# Side-chain choices in a minibinder for a tail assembly chaperone

The target was a tail assembly chaperone from Pseudomonadota.

Target sequence: MAQVIALGVGTEAFEFKVTNGEYNKFVDRMASGKSVQSAFNLLTATVDIKQRATLKDLLVDEENQPQAKLVMDLVGELTEAFTSDLPEVVKLQTSNSNSADAMATSNS

Starting sequence of the 69-residue binder: SEEEKEELEQRVLGELAAEFDRKALAAAAVGRERAREGDPERAKRELRREIIRLFPDFWRRWKEFRASV

Backbone model:
């Protein structure tokens, strides 16, 4: 199941369609120690195809190297949004949970 | 100055990303040892879980630094 997430860069808005498969690829690539490359791959693989060239142009510098600050800012927001919609896994060792804190931090 | 701020931000990001990359590689080395002990699928799941735990910490630290400058 894909989740559509919209993120803004300056005045431009980009739509990303993220699946568990693409997210898992992102995680697996990070295990090889190349987090900026993994982030760039996730962003370009999941963005709307009509916007891909524009996004790539924004993400690289004049020497066609990924701008780590922007790449990591975007993938951080993207993955935070993607993982926030997943069902929460709760620990079953306590009979009563204090669930109010999960609600209080969601929209700041 | 804006130039000094940008240079500092790039340096801190590089340090945080390098720290994350080192931790990810260390977790992968542990995962290879666990796989040799006879359960490679469990080792792979555990490695993925470790990366998923480490990345939000890196992101939070970067976000907090960026907000402070």
């Amino acid at each position: 199941m894909a989740q559509v997430i919209a993120l803004g860069v300056g005045t431009e808005a980009f739509e990303f369609k993220v699946t568990n498969g693409e997210y898992n690829k992102f995680v697996d690539r990070m295990a090889s120690g190349k987090s900026v490359q993994s982030a760039f791959n996730l962003l370009t693989a999941t963005v709307d195809i009509k916007q891909r060239a524009t996004l790539k142009d924004l993400l690289v510098d004049e020497e066609n190297q990924p701008q780590a600050k922007l790449v990591m800012d975007l993938v951080g927001e993207l993955t935070e949004a993607f993982t926030s919609d997943l069902p929460e896994v709760v620990k079953l060792q306590t009979s009563n949970s204090n669930s109010a804190d999960a609600m209080a931090t969601s929209n700041s | 100055s804006e130039e000094e701020k940008e240079e500092l931000e790039q340096r801190v990001l590089g340090e945080l990303a390098a720290e994350f990359d080192r931790k990810a590689l260390a977790a992968a080395a542990v995962g290879r040892e666990r796989a040799r002990e006879g359960d490679p699928e469990r080792a792979k799941r555990e490695l993925r879980r470790e990366i998923i735990r480490l990345f939000p910490d890196f992101w939070r630290r970067w976000k907090e630094f960026r907000a402070s400058v």

The site was mostly helical and drew on two stretches of the target, Y23 to V36 and A68 to E80. It combined nonpolar side chains, including F26, V27, M30 and M72, with a short loop at G33 and K34 and charged residues such as K69, D73 and E80. The binder met this surface with two helices.

All structures and binding effects described here were computed, not measured, and may be mistaken. Each design was made from, and compared with, the best design so far, called the template.

## Helix contacts with target V27 and K69

With the starting template as reference, predicted affinity following I52T was maintained. In binder helix 2, I52 had rested against target Y23 and V27, which the smaller threonine only grazed. This packing apparently contributed little, and the template kept its isoleucine.

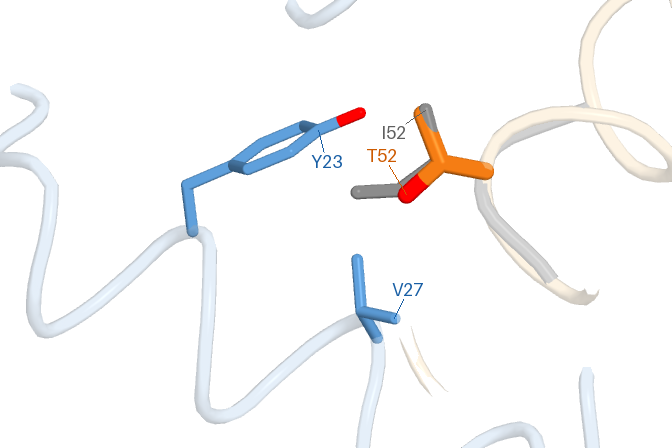
Binder substitution I52T beside target Y23 and V27, with the old side chain gray, the new one orange and target residues blue. These views use one predicted model apiece and draw its polar contacts as dashes; some don't hold up in repeat predictions, and the text doesn't count them.

With E9L introduced, predicted affinity rose sharply. In binder helix 1, E9 had packed against target K69 and formed a salt bridge with it. Leucine kept only the packing, while binder R66 gained a salt bridge to target E77. The hydrocarbon stem of a lysine can suit a nonpolar partner, which may explain part of the gain. This design became the template.

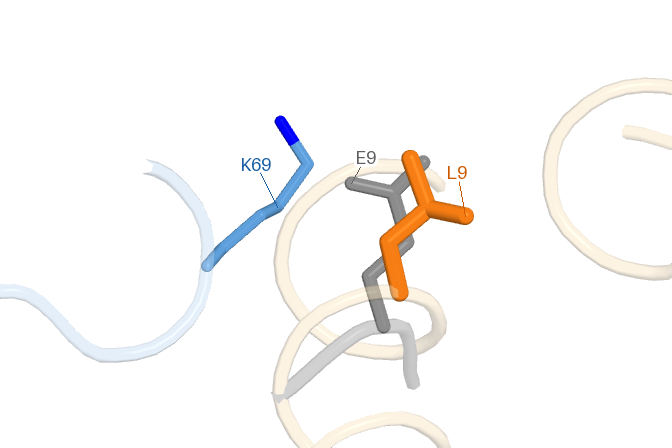
Binder substitution E9L beside target K69.

## The target loop and the surface around M30

Given D21S, the binder was predicted to bind far worse. In helix 1, binder D21 had lain against target G33 and hydrogen-bonded to the backbone and side chain of target S35. The variant could not be placed reliably, but serine probably lacked the reach and charge to stand in for the carboxylate.

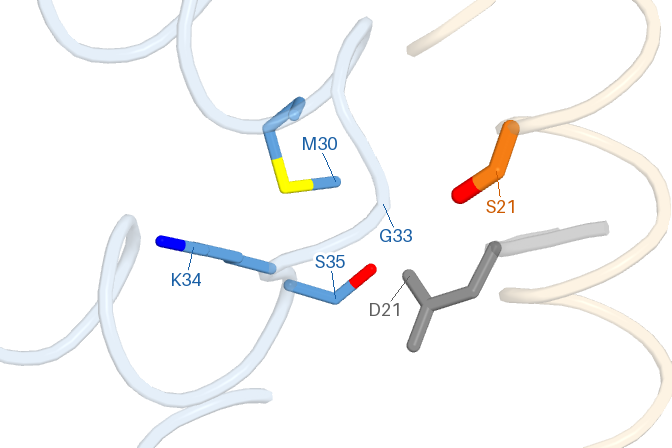
Binder substitution D21S near target M30, G33, K34 and S35.

Following F55N, modelled binding was greatly reduced. The ring of F55, in binder helix 2, had contacted target F26, M30 and M72, bridging the two stretches of the site. No dependable binding arrangement emerged with asparagine, whose small polar amide was presumably a poor match for these nonpolar residues.

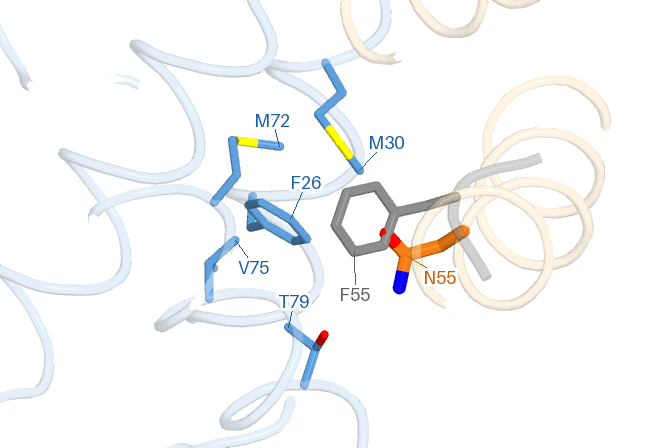
Binder substitution F55N, overlaid on the template's pose, among target F26, M30, M72, V75 and T79.

Against the same template, F55H was predicted to be much weaker, and its position on the target was uncertain. Histidine retained an aromatic ring, though a smaller and more polar one, suggesting that aromatic character alone did not satisfy target F26, M30 and M72.

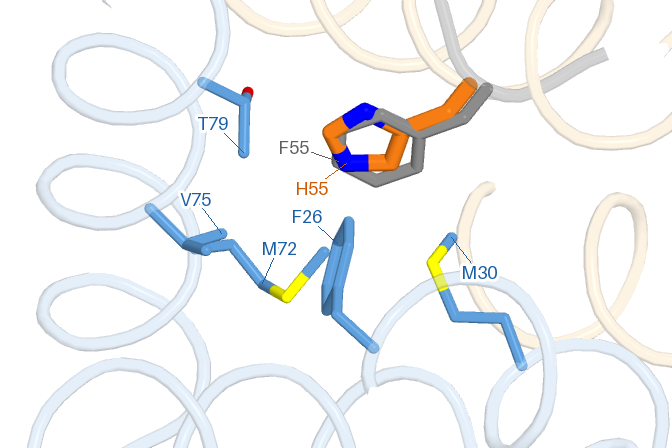
Binder substitution F55H among target F26, M30, M72, V75 and T79.

Relative to the template, computed affinity following D21M decreased steeply. Methionine offered length but no equivalent of the aspartate's hydrogen bonding to target S35, and the model settled on no trustworthy complex. Together with the serine result, this pointed to a specific need for the carboxylate.

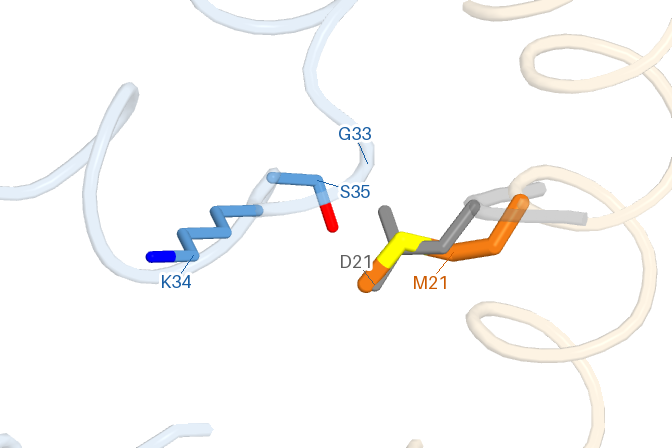
Binder substitution D21M, overlaid on the template's pose, near target G33, K34 and S35.

With A24W introduced, expected affinity fell heavily. In binder helix 1, A24 had only brushed target M30 and A31. The variant's contacts could not be established, but the bulky indole may have held the helix away from the target. Light contact need not mean spare room.

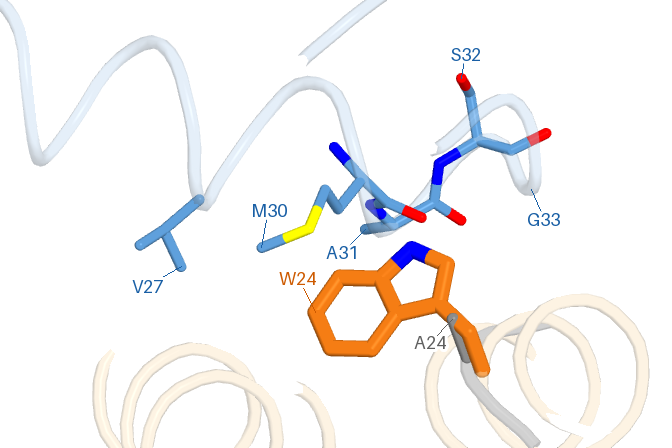
Binder substitution A24W, overlaid on the template's pose, near target V27, M30, A31, S32 and G33.

A binder given A17H was expected to bind much worse. The original alanine, in helix 1, had made only glancing contact with target S35. With histidine, the binding geometry was unresolved and offered no direct explanation. One possibility was that its rigid, polar ring fitted the local surface poorly.

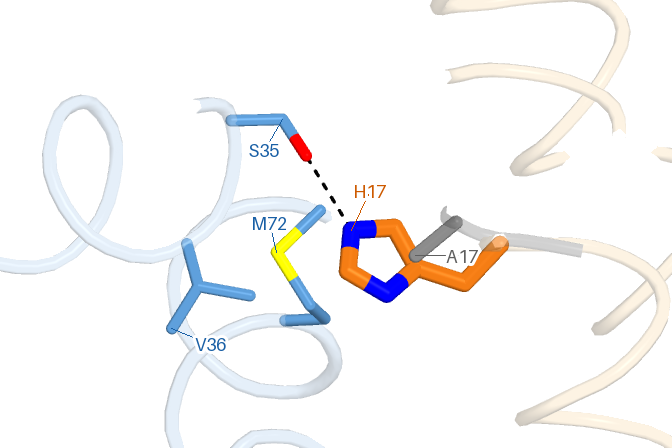
Binder substitution A17H near target S35, V36 and M72.

Following F55T, predicted binding was severely reduced, and no convincing placement was found. Short, branched threonine was unlikely to span target F26, M30 and M72 as phenylalanine had. Like asparagine and histidine, it gave up nonpolar surface, a plausible common cause of these losses.

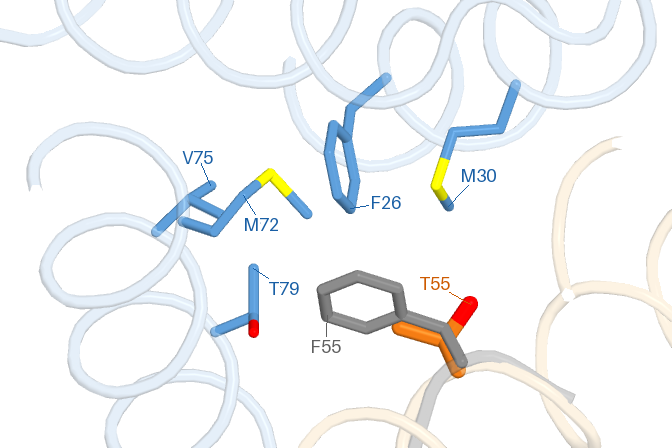
Binder substitution F55T, overlaid on the template's pose, among target F26, M30, M72, V75 and T79.

## In and around the target helix bearing M72 and D73

Compared with the template, which still carried only E9L, R66S was far weaker in the prediction. Near the end of binder helix 2, R66 had formed salt bridges with target D73 and E77. Serine made no lasting contact, although binder I51 gained packing against target A31. Lost charge pairing was one possible cause, and serine's modest tendency to form helices was another.

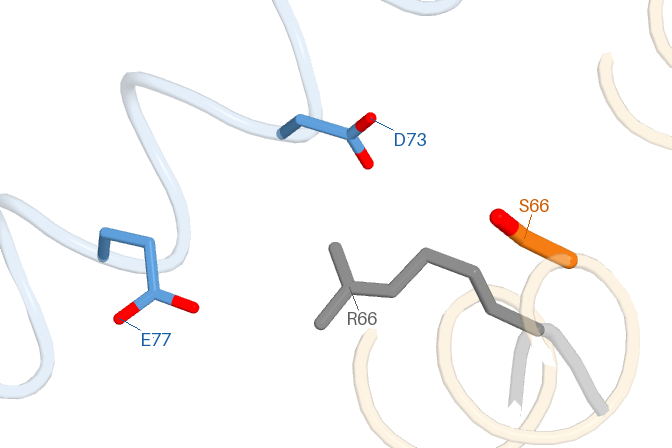
Binder substitution R66S beside target D73 and E77.

With the template as reference, predicted affinity following A17L increased greatly. Where alanine had skimmed target S35, leucine packed against target M72, while binder L13 lost its own contact with that methionine. The contrast with histidine suggested that position 17 rewarded extra bulk when it was aliphatic and could adapt to a nonpolar neighbor. The template became E9L/A17L.

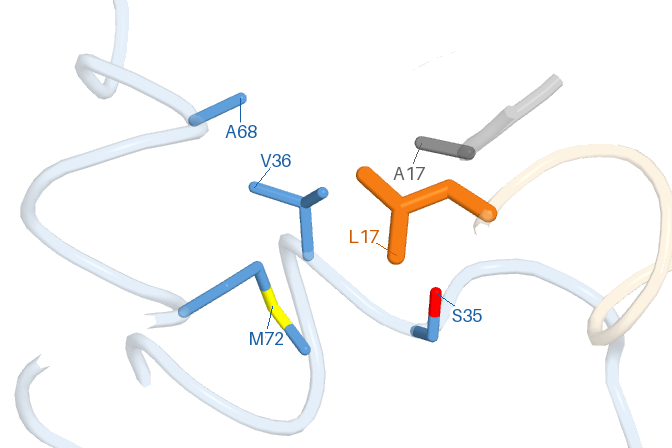
Binder substitution A17L near target S35, V36, A68 and M72.

With P56Q introduced, modelled affinity rose. Neither proline nor glutamine at this position in binder helix 2 touched the target consistently, but binder A28 gained contact with target A31. The benefit was probably indirect: proline lacks the backbone amide hydrogen used in helical hydrogen bonding, so replacing it may have let the helices settle differently. The template became E9L/A17L/P56Q.

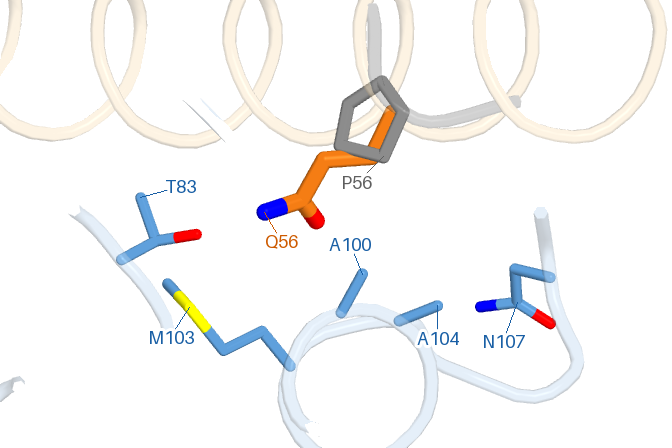
Binder substitution P56Q, shown with target T83, A100, M103, A104 and N107.

Given L13Y, the binder was predicted to bind far worse. In helix 1, binder L13 had packed against target A68 and K69. Tyrosine kept those contacts, reached target M72 and hydrogen-bonded to the backbone of A68. However, binder D21 lost its hydrogen bond to the backbone of target S35. The larger ring may have shifted the helix, gaining local contacts at the expense of a more valuable one farther along.

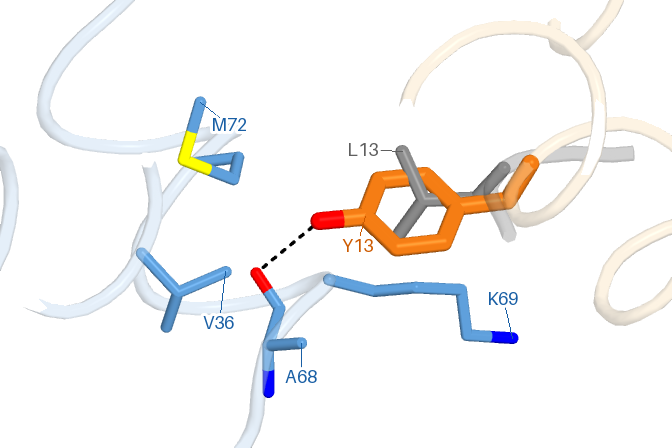
Binder substitution L13Y near target V36, A68, K69 and M72.

Following R66V, computed binding was essentially unaltered, and arginine was retained. Like serine, valine gave up the salt bridges to target D73 and E77 and made no persistent contact, so lost charge pairing alone could not explain the serine result. Either the side chains differed in ways the contacts did not reveal, or the template, now also carrying A17L/P56Q, depended less on this position.

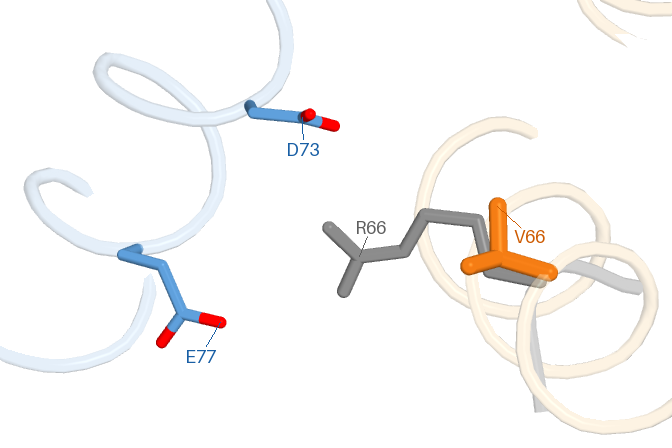
Binder substitution R66V beside target D73 and E77.

## Between target M30 and S35

Against the template, F20N was predicted to be about equivalent. In binder helix 1, F20 had lain against target M30 and S35, whereas asparagine hydrogen-bonded to S35. Elsewhere, binder L17 gained contact with target V36, and binder F55 lost contact with target M72. These changes may have offset one another, and the substitution was not carried forward.

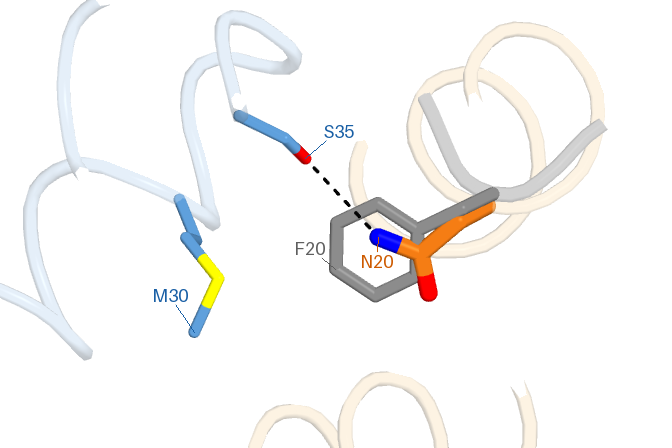
Binder substitution F20N beside target M30 and S35.

Relative to the template, expected affinity following F20Y was maintained. Tyrosine preserved the ring's packing against target M30 and S35 and added a hydrogen bond to the M30 backbone. Meanwhile, packing was lost between binder A28 and target A31, and between binder I52 and target Y23. The exchange brought no evident advantage, so phenylalanine stayed.

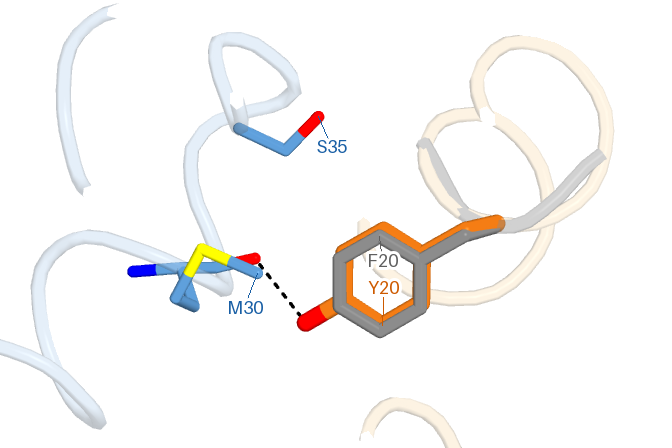
Binder substitution F20Y beside target M30 and S35.

## The interface as a whole

The best design was E9L/A17L/P56Q. It was predicted to bind far better than the starting design, and its interface was modelled with confidence.

Final sequence: SEEEKEELLQRVLGELLAEFDRKALAAAAVGRERAREGDPERAKRELRREIIRLFQDFWRRWKEFRASV

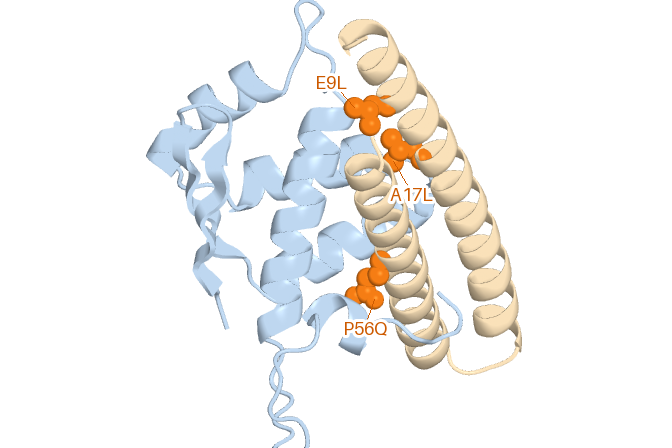
The final complex, with the target pale blue, the binder pale orange and the side chains changed by E9L/A17L/P56Q as orange spheres.

The predictions favored a binder combining nonpolar packing with a specific polar anchor. Binder F55 supplied a large hydrophobic ring for target F26, M30 and M72, and binder D21 supplied a carboxylate for target S35. Leucines at binder positions 9, 13 and 17 covered target A68, K69 and M72, while glutamine was preferred to proline at binder position 56. Binder R48, W59, W62 and K63 made polar contacts with the target's acidic residues, although their importance was not tested.

Binder position 20 tolerated asparagine or tyrosine, and position 52 tolerated threonine. Position 66 accepted valine on the final template but not serine on an earlier one. The predictions argued against smaller, polar residues at binder position 55, loss of the carboxylate at 21, and introducing tyrosine at 13, histidine at 17 or tryptophan at 24.